# Shaping a minibinder against an SMI1/KNR4 family protein

The surface this binder covers combines a helical stretch carrying acidic side chains with loops that display aromatic rings, prolines and valines. It belongs to an SMI1/KNR4 family protein from Streptomycetaceae. The binder, 63 residues long, meets it with its second and third helices and the loop connecting them.

Target sequence: MAEETIRSFERQHGVRLPGSYRAFVKEVADGGAGPDHGVLGLDEQVDEEDALHQLREEDRHAGFLAAPFPHTDAWPGPGREGSVEYSVQGSLVLGEQGCGTFSRLVVTGRNAGQVWTDDPVWGGLTPGPDFRAWYTAGLAVG

Starting binder: SDPELEALYRELQEILKELDPDTAEMIDRNARFHMRNKRRSLSIKRWVFRTLIRIAREARAAQ

Folding the sequences together gives this model.
């Protein structure tokens, strides 16, 4: 992806993409082969009936990516009131893992650059490695 | 209040009546959370409820 296109995305959403992901999108690919079922491109077309489309549409709302991702520890699911409220703000969906779970890149906040597992159905957010480590590990398995 | 989401929740509740009580409560607890969650778009909520309905039907078939 061209540097100007990346800058346009960053300006549009008021963010700076994490360095490891930004380098990947610029020098390697904007979407394609990767861990699990692949890496979704920033502007990749997705079937409107697909949950992945709905998740991406949600994270493209004005201010969504710029709002700080609030989690530093795993969010264990509904029924754990008294902790940080569930939110995936400040992150963008990278792709699906299968069985209703998804990989999300934290864009804004303390943990920017980490790839988390999101389980929208059962509720759960699990921290994971930086994008570079996540992507490299996925290639070694496949 | 989204009419489609309300209809999906009613459909789910009918299936839950046929399940083992502990399983039904686990699914319903998640359903209630999603009904109240204001930080998730309606389209995602509808997908979640369709998925919960599928899960509940599978649980019913397995018992």
């Amino acid at each position: 992806m061209a540097e100007e296109t990346i800058r346009s995305f960053e300006r549009q959403h008021g963010v700076r993409l994490p360095g490891s992901y930004r380098a990947f999108v610029k020098e390697v690919a904007d979407g394609g082969a990767g861990p699990d079922h692949g890496v979704l491109g920033l502007d990749e077309q997705v079937d409107e009936e697909d949950a992945l489309h709905q998740l991406r549409e949600e994270d493209r709302h004005a201010g969504f990516l710029a709002a700080p991702f609030p989690h530093t520890d795993a969010w264990p699911g509904p029924g754990r009131e008294g902790s940080v409220e569930y939110s995936v703000q400040g992150s963008l969906v990278l792709g699906e893992q299968g069985c209703g779970t998804f990989s999300r890149l934290v864009v804004t906040g303390r943990n920017a650059g980490q790839v988390w597992t999101d389980d929208p159905v059962w509720g759960g957010l699990t921290p994971g490695p930086d994008f570079r480590a996540w992507y490299t590990a996925g290639l070694a398995v496949g | 209040s989204d009419p489609e989401l309300e209809a999906l929740y009613r459909e789910l509740q009918e299936i839950l009546k046929e399940l083992d009580p502990d399983t039904a409560e686990m699914i319903d607890r998640n359903a209630r959370f999603h009904m109240r969650n204001k930080r998730r778009s309606l389209s995602i909520k509808r997908w979640v409820f369709r998925t919960l309905i599928r899960i509940a039907r599978e649980a019913r078939a397995a018992q």

All structures and binding outcomes here are computed predictions, with nothing measured. Each variant makes one swap in the current lead, the best binder so far, which at first is the starting design.

## The two helices and their connecting loop

What does Met26Arg do in the binder's second helix?

Result: The variant ranks about level with the starting design, which remains the current lead. Methionine rests against the target's Trp122, and so does arginine, perhaps because its long hydrocarbon stem can serve the same purpose. The binder's Arg29 also picks up a contact with the target's Pro78, without evident benefit.

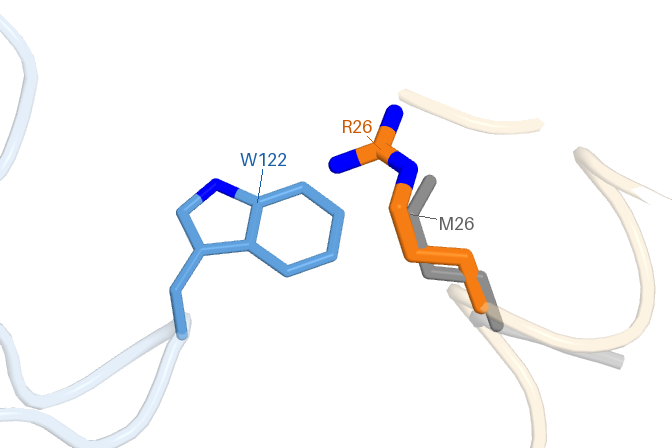
Met26Arg beside the target's Trp122, with the old side chain in gray, the new one in orange and the target in blue. These views use one predicted model apiece and draw its polar contacts as dashes; a bond that most other predictions lack is treated as absent in the text.

How does Val48Met fare in the third helix?

Result: It is predicted to bind worse, so Val48 stays. Valine sits against the target's Pro120, whereas the methionine variant cannot be placed reliably on the target. The longer side chain may not fit the space, though that is only an inference.

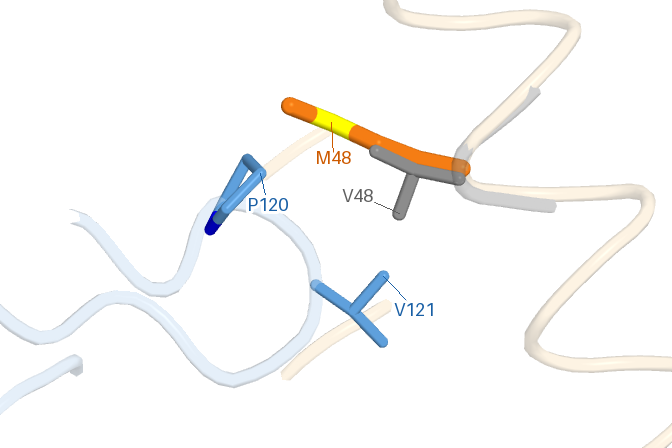
Val48Met with the target's Pro120 and Val121.

What follows from Ser41Thr in the connecting loop?

Result: The ranking hardly moves, and the swap is not kept. Both residues lie against the target's Glu58 and make a backbone hydrogen bond to it, so threonine's extra methyl group seems to be tolerated. The binder's Arg29 again meets the target's Pro78.

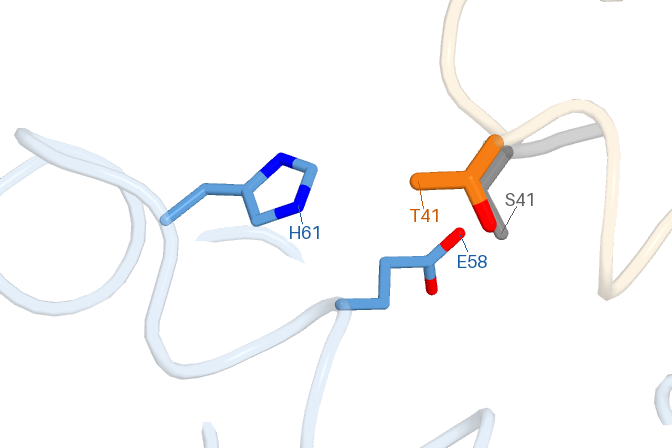
Ser41Thr near the target's Glu58 and His61.

What happens with Ile44Asn in the third helix?

Result: This variant ranks lower and is set aside. Isoleucine nestles against Gln54 and Leu55 of the target's helix, while asparagine yields no dependable model of the complex. A polar amide is probably a poor substitute for hydrocarbon beside a leucine.

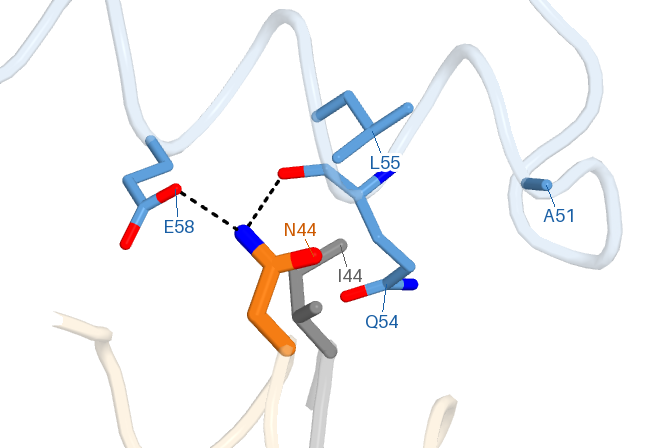
Ile44Asn among the target's Ala51, Gln54, Leu55 and Glu58.

How does the loop respond to Arg40Met?

Result: Predicted binding is far worse. Arginine forms a salt bridge with the target's Glu58 and a hydrogen bond with its Tyr86, and lies against both. With methionine, the binder's placement becomes uncertain. Methionine keeps much of the length, which suggests that the charged, hydrogen-bonding tip is what matters.

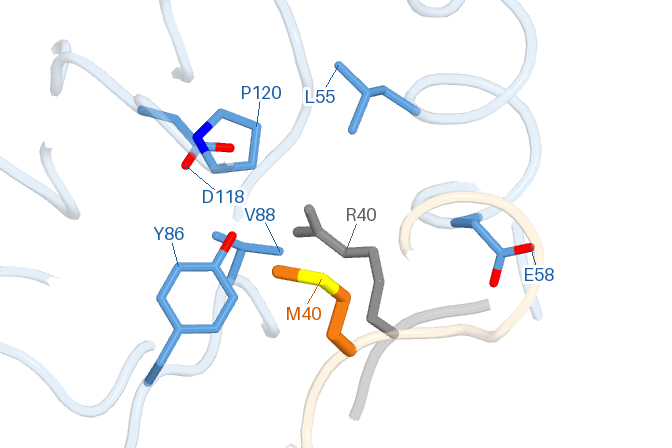
Arg40Met with target residues including Glu58, Tyr86 and Asp118.

And Arg40Ile, at the same position?

Result: It also ranks far lower, and Arg40 is retained. No trustworthy bound arrangement emerges. Isoleucine is short, branched and nonpolar, so it could supply neither the salt bridge to the target's Glu58 nor the hydrogen bond to its Tyr86.

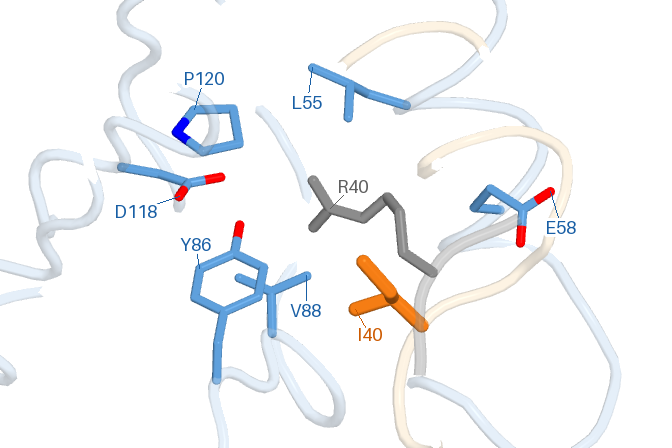
Arg40Ile amid the target's Glu58, Tyr86, Val88 and Asp118.

## Along the third helix

What is the effect of Ser43Val?

Result: Predicted binding is essentially unchanged, and serine stays. Its hydrogen bond to the target's Gln54 gives way to a nonpolar contact with the same residue, and the binder's Arg29 touches the target's Pro78. That hydrogen bond appears to be replaceable.

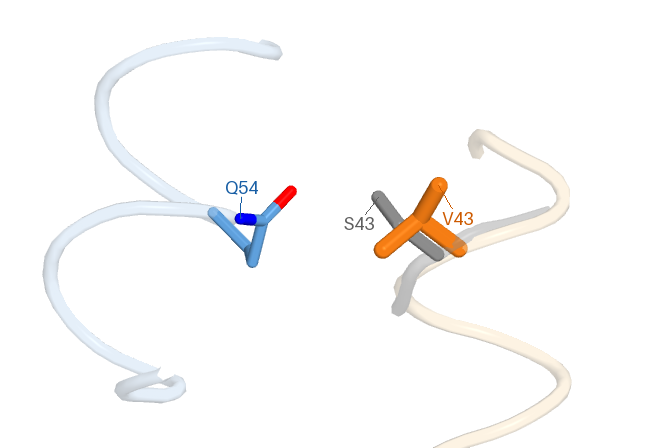
Ser43Val next to the target's Gln54.

Where does Thr51Tyr place the design?

Result: It ranks lower than the current lead and is dropped. Threonine touches the target's Val121. Tyrosine keeps that contact and reaches the target's Cys99 and Gly100, pressing against them and hydrogen bonding to their backbone. The added contacts do not explain the decline, although fitting in a large ring may carry a cost.

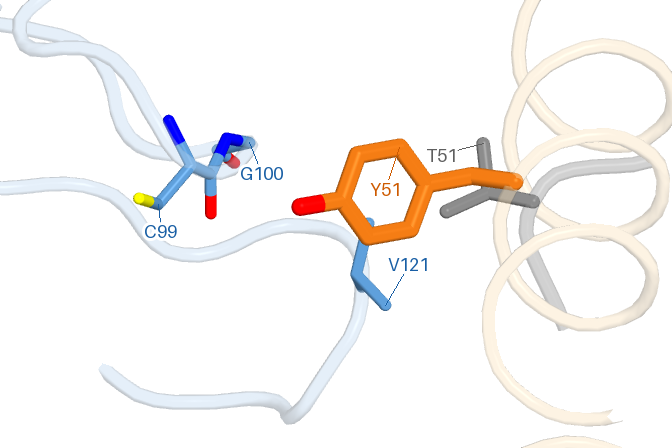
Thr51Tyr with the target's Cys99, Gly100 and Val121.

What comes of Ile44Val?

Result: The variant is predicted to bind better and becomes the current lead. Valine preserves isoleucine's contacts with the target's Gln54 and Leu55 and adds its Glu58. Being one carbon smaller, it may let the helices settle closer together while keeping the nonpolar character that asparagine lacks.

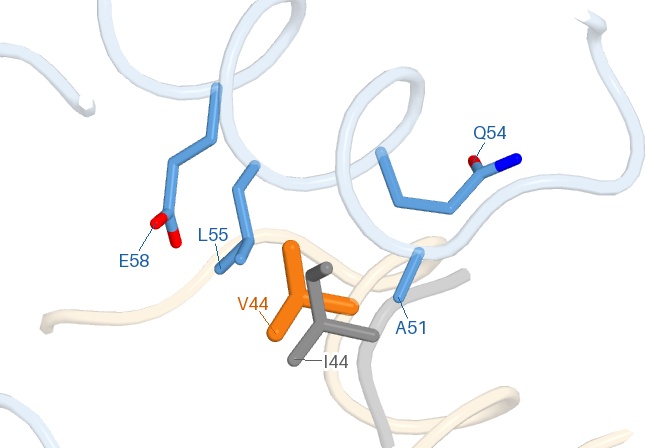
Ile44Val alongside the target's Ala51, Gln54, Leu55 and Glu58.

## The loop and its flanking residues

With Val44 carried forward, how does Ser41Lys perform?

Result: It ranks lower, so Ser41 remains. Lysine makes the same backbone hydrogen bond and the same contact with the target's Glu58 as serine, leaving the loss unexplained. Placing a positive charge near acidic residues does not guarantee a salt bridge, and none appears here.

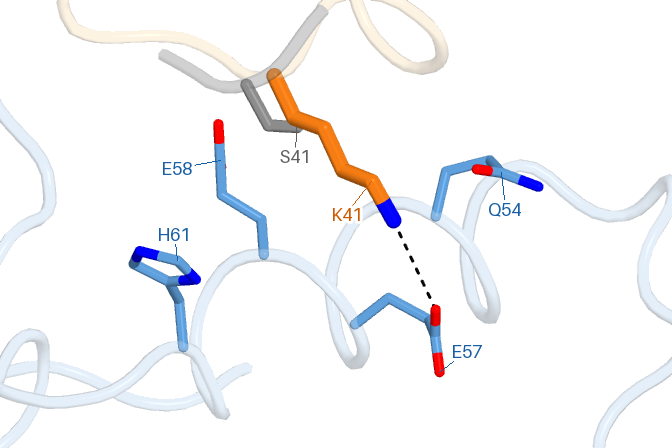
Ser41Lys near the target's Gln54, Glu57, Glu58 and His61.

What does His34Val change in the second helix?

Result: The two designs rank about equally, and the current lead stands. Histidine hydrogen bonds to the target's backbone at Pro120 and Val121, while valine only grazes Pro120. The contacts do not show why losing those bonds costs so little in this design.

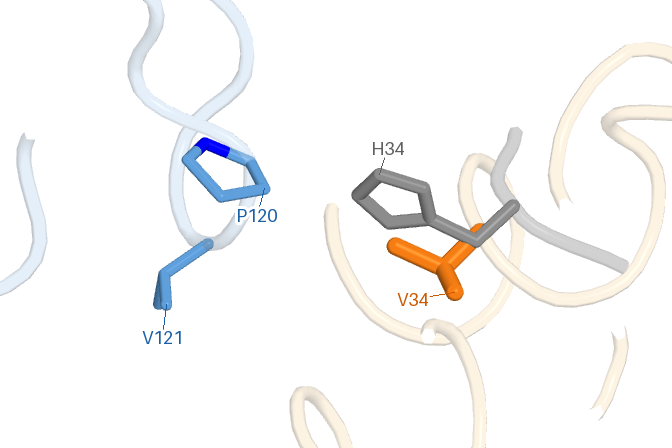
His34Val beside the target's Pro120 and Val121.

What happens when Arg40Glu reverses a charge in the loop?

Result: The variant is predicted to bind far worse and is discarded. In the current lead, Arg40 forms salt bridges with the target's Glu58 and Asp118 and hydrogen bonds to its Tyr86, despite lying near the target's positive Arg104. Glutamate leaves the complex without a reliable model, plausibly because the acidic residues repel it.

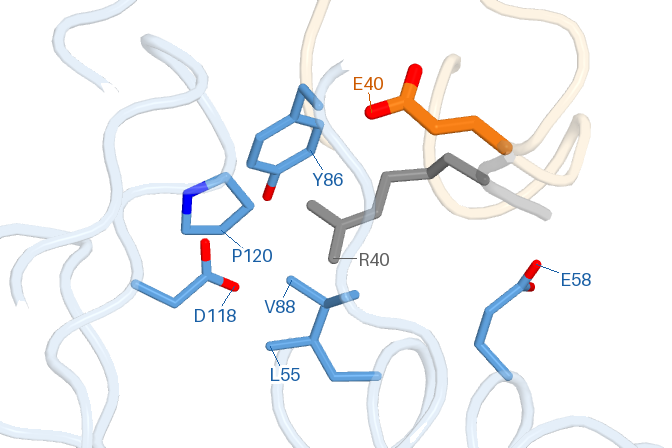
Arg40Glu with the target's Glu58, Tyr86 and Asp118 among its neighbors.

How does Arg40Val compare?

Result: It too ranks far below the current lead, which keeps its arginine. Valine cannot reproduce the bonds to the target's Glu58, Asp118 and Tyr86, and the binder's position is again unresolved. Since neutral replacements fare badly as well, losing arginine's interactions is a likelier common cause than repulsion.

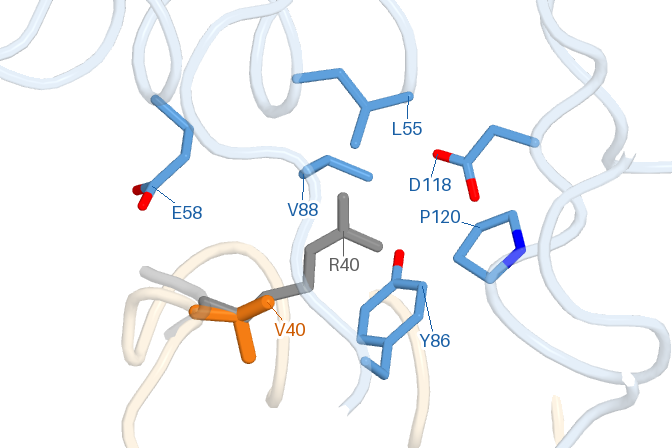
Arg40Val surrounded by the target's Leu55, Glu58, Tyr86, Val88, Asp118 and Pro120.

What does Trp47Ile do in the third helix?

Result: Predicted binding worsens, and Trp47 stays. Tryptophan's broad ring spans the target's Ala51, Phe102, Pro120 and Val121, whereas isoleucine reaches only its Ala51 and Gln54. The smaller side chain probably leaves much of this hydrophobic patch uncovered.

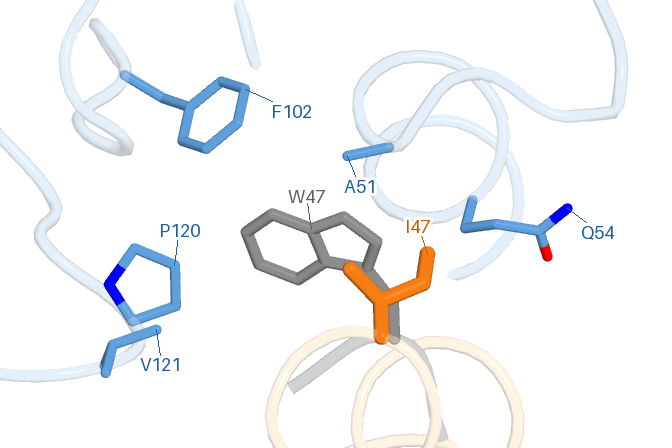
Trp47Ile with the target's Ala51, Gln54, Phe102, Pro120 and Val121.

## The second helix and the adjoining loop

How does Asn30Ile fare in the second helix?

Result: It ranks higher and takes over as the current lead, now carrying Ile30 and Val44. Asparagine leans on the target's Trp122, and isoleucine touches both that ring and the target's Pro78. A less polar side chain that branches near the backbone may suit these ring surfaces better than an amide does.

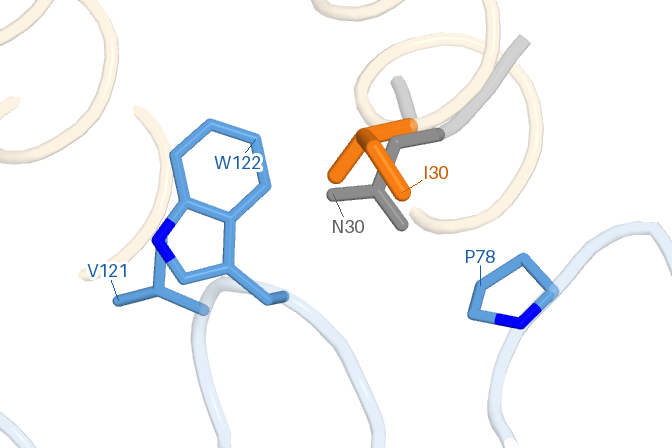
Asn30Ile near the target's Pro78, Val121 and Trp122.

What does Met26Arg do alongside Ile30 and Val44?

Result: Once more the ranking is about the same, and methionine is kept. Either side chain lies against the target's Trp122. Similar outcomes in two backgrounds suggest that this position has little preference between these long, flexible residues.

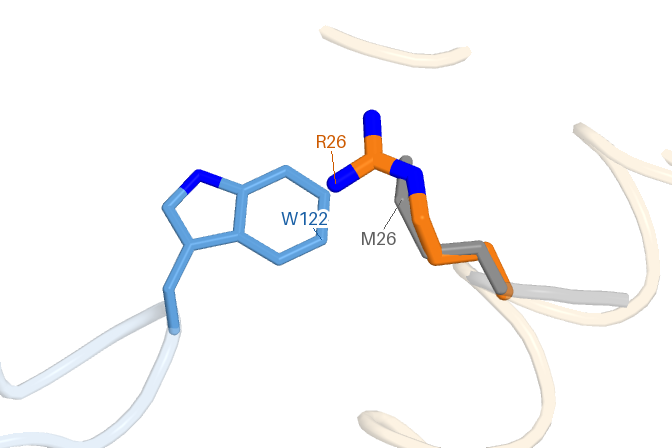
Met26Arg next to the target's Trp122.

What is the outcome of His34Ala?

Result: This variant is predicted to bind far worse, so His34 remains. Alanine loses the hydrogen bonds to the target's backbone at Pro120 and Val121 and makes no lasting contact of its own. The binder's Ile30 also parts from the target's Pro78. Because valine is tolerated without those bonds, lost bulk may be the problem, though the two swaps are made in different leads.

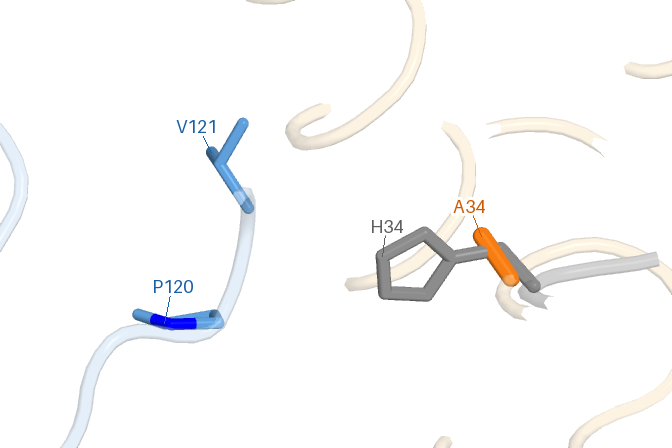
His34Ala with the target's Pro120 and Val121.

How does Arg39Gly in the loop affect the design?

Result: The variant ranks higher and becomes the current lead. Arginine's salt bridge to the target's Glu85 and hydrogen bond to its Gln89 disappear, and glycine merely brushes the target's Glu58, Tyr86, Ser87 and Val88. Nearby, the binder's Asn37 now meets the target's Tyr86, and binder Arg40 meets target Val88, while binder Ser43 loses its hydrogen bond to target Gln54. Glycine's small size and backbone freedom may let the whole loop seat more snugly.

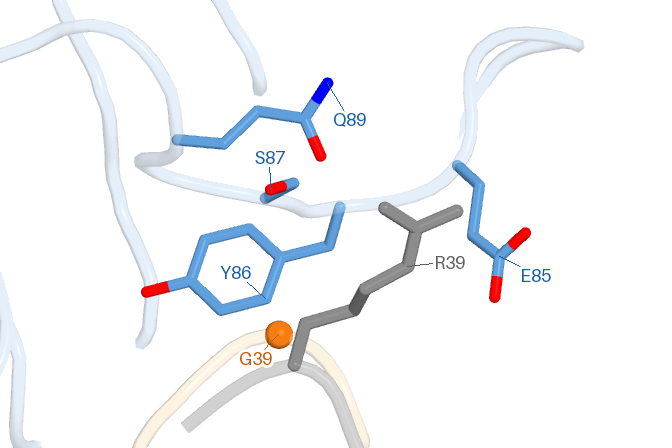
Arg39Gly beside the target's Glu85, Tyr86, Ser87 and Gln89.

With Gly39 in place, what follows from Ile30Thr?

Result: It ranks on a par with the current lead, which keeps Ile30. Threonine holds the contact with the target's Trp122 but not its Pro78, and the binder's Leu52 gains a contact with that same tryptophan. Reaching Pro78 thus seems dispensable here, and the branched shape shared by threonine and isoleucine may matter more.

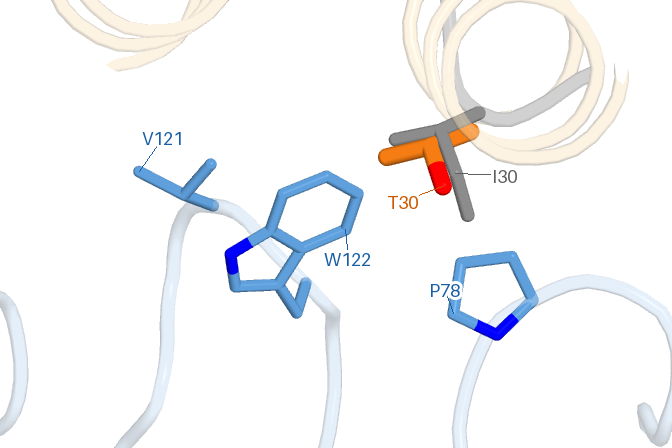
Ile30Thr with the target's Pro78, Val121 and Trp122.

## The interface as a whole

The best design overall combines Asn30Ile, Arg39Gly and Ile44Val. It ranks far higher than the starting design, and its interface is predicted with confidence.

Final binder: SDPELEALYRELQEILKELDPDTAEMIDRIARFHMRNKGRSLSVKRWVFRTLIRIAREARAAQ

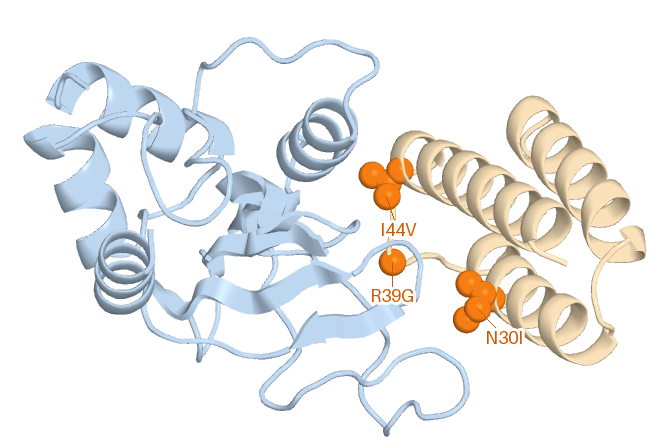
The final complex, with the target in pale blue, the binder in pale orange and the side chains that differ from the start as orange spheres.

What does this target want from a binder?

Above all, the predictions favor arginine at binder position 40, where it pairs with the target's Glu58 and Asp118 and hydrogen bonds to its Tyr86. Around it they favor small residues: glycine at 39, and serine or threonine at 41.

On the binder's third helix, they favor tryptophan at 47 to cover the patch around the target's Phe102, with compact valines at 44 and 48. On the second helix, isoleucine or threonine at 30 suits the target's Trp122. Histidine at 34 bonds to the target's backbone, although valine ranks similarly in an earlier lead. The binder's Phe33 lies against the target's Trp75, Pro78 and Tyr86, but no variant tests it. Binder positions 26 and 43 tolerate the swaps tried.

The predictions weigh most heavily against replacing the binder's Arg40 or trimming its His34 to alanine. They also disfavor lysine at 41, asparagine at 44, isoleucine at 47, and the larger methionine at 48 and tyrosine at 51. On this surface, a side chain's fit appears to count for more than how many neighbors it touches.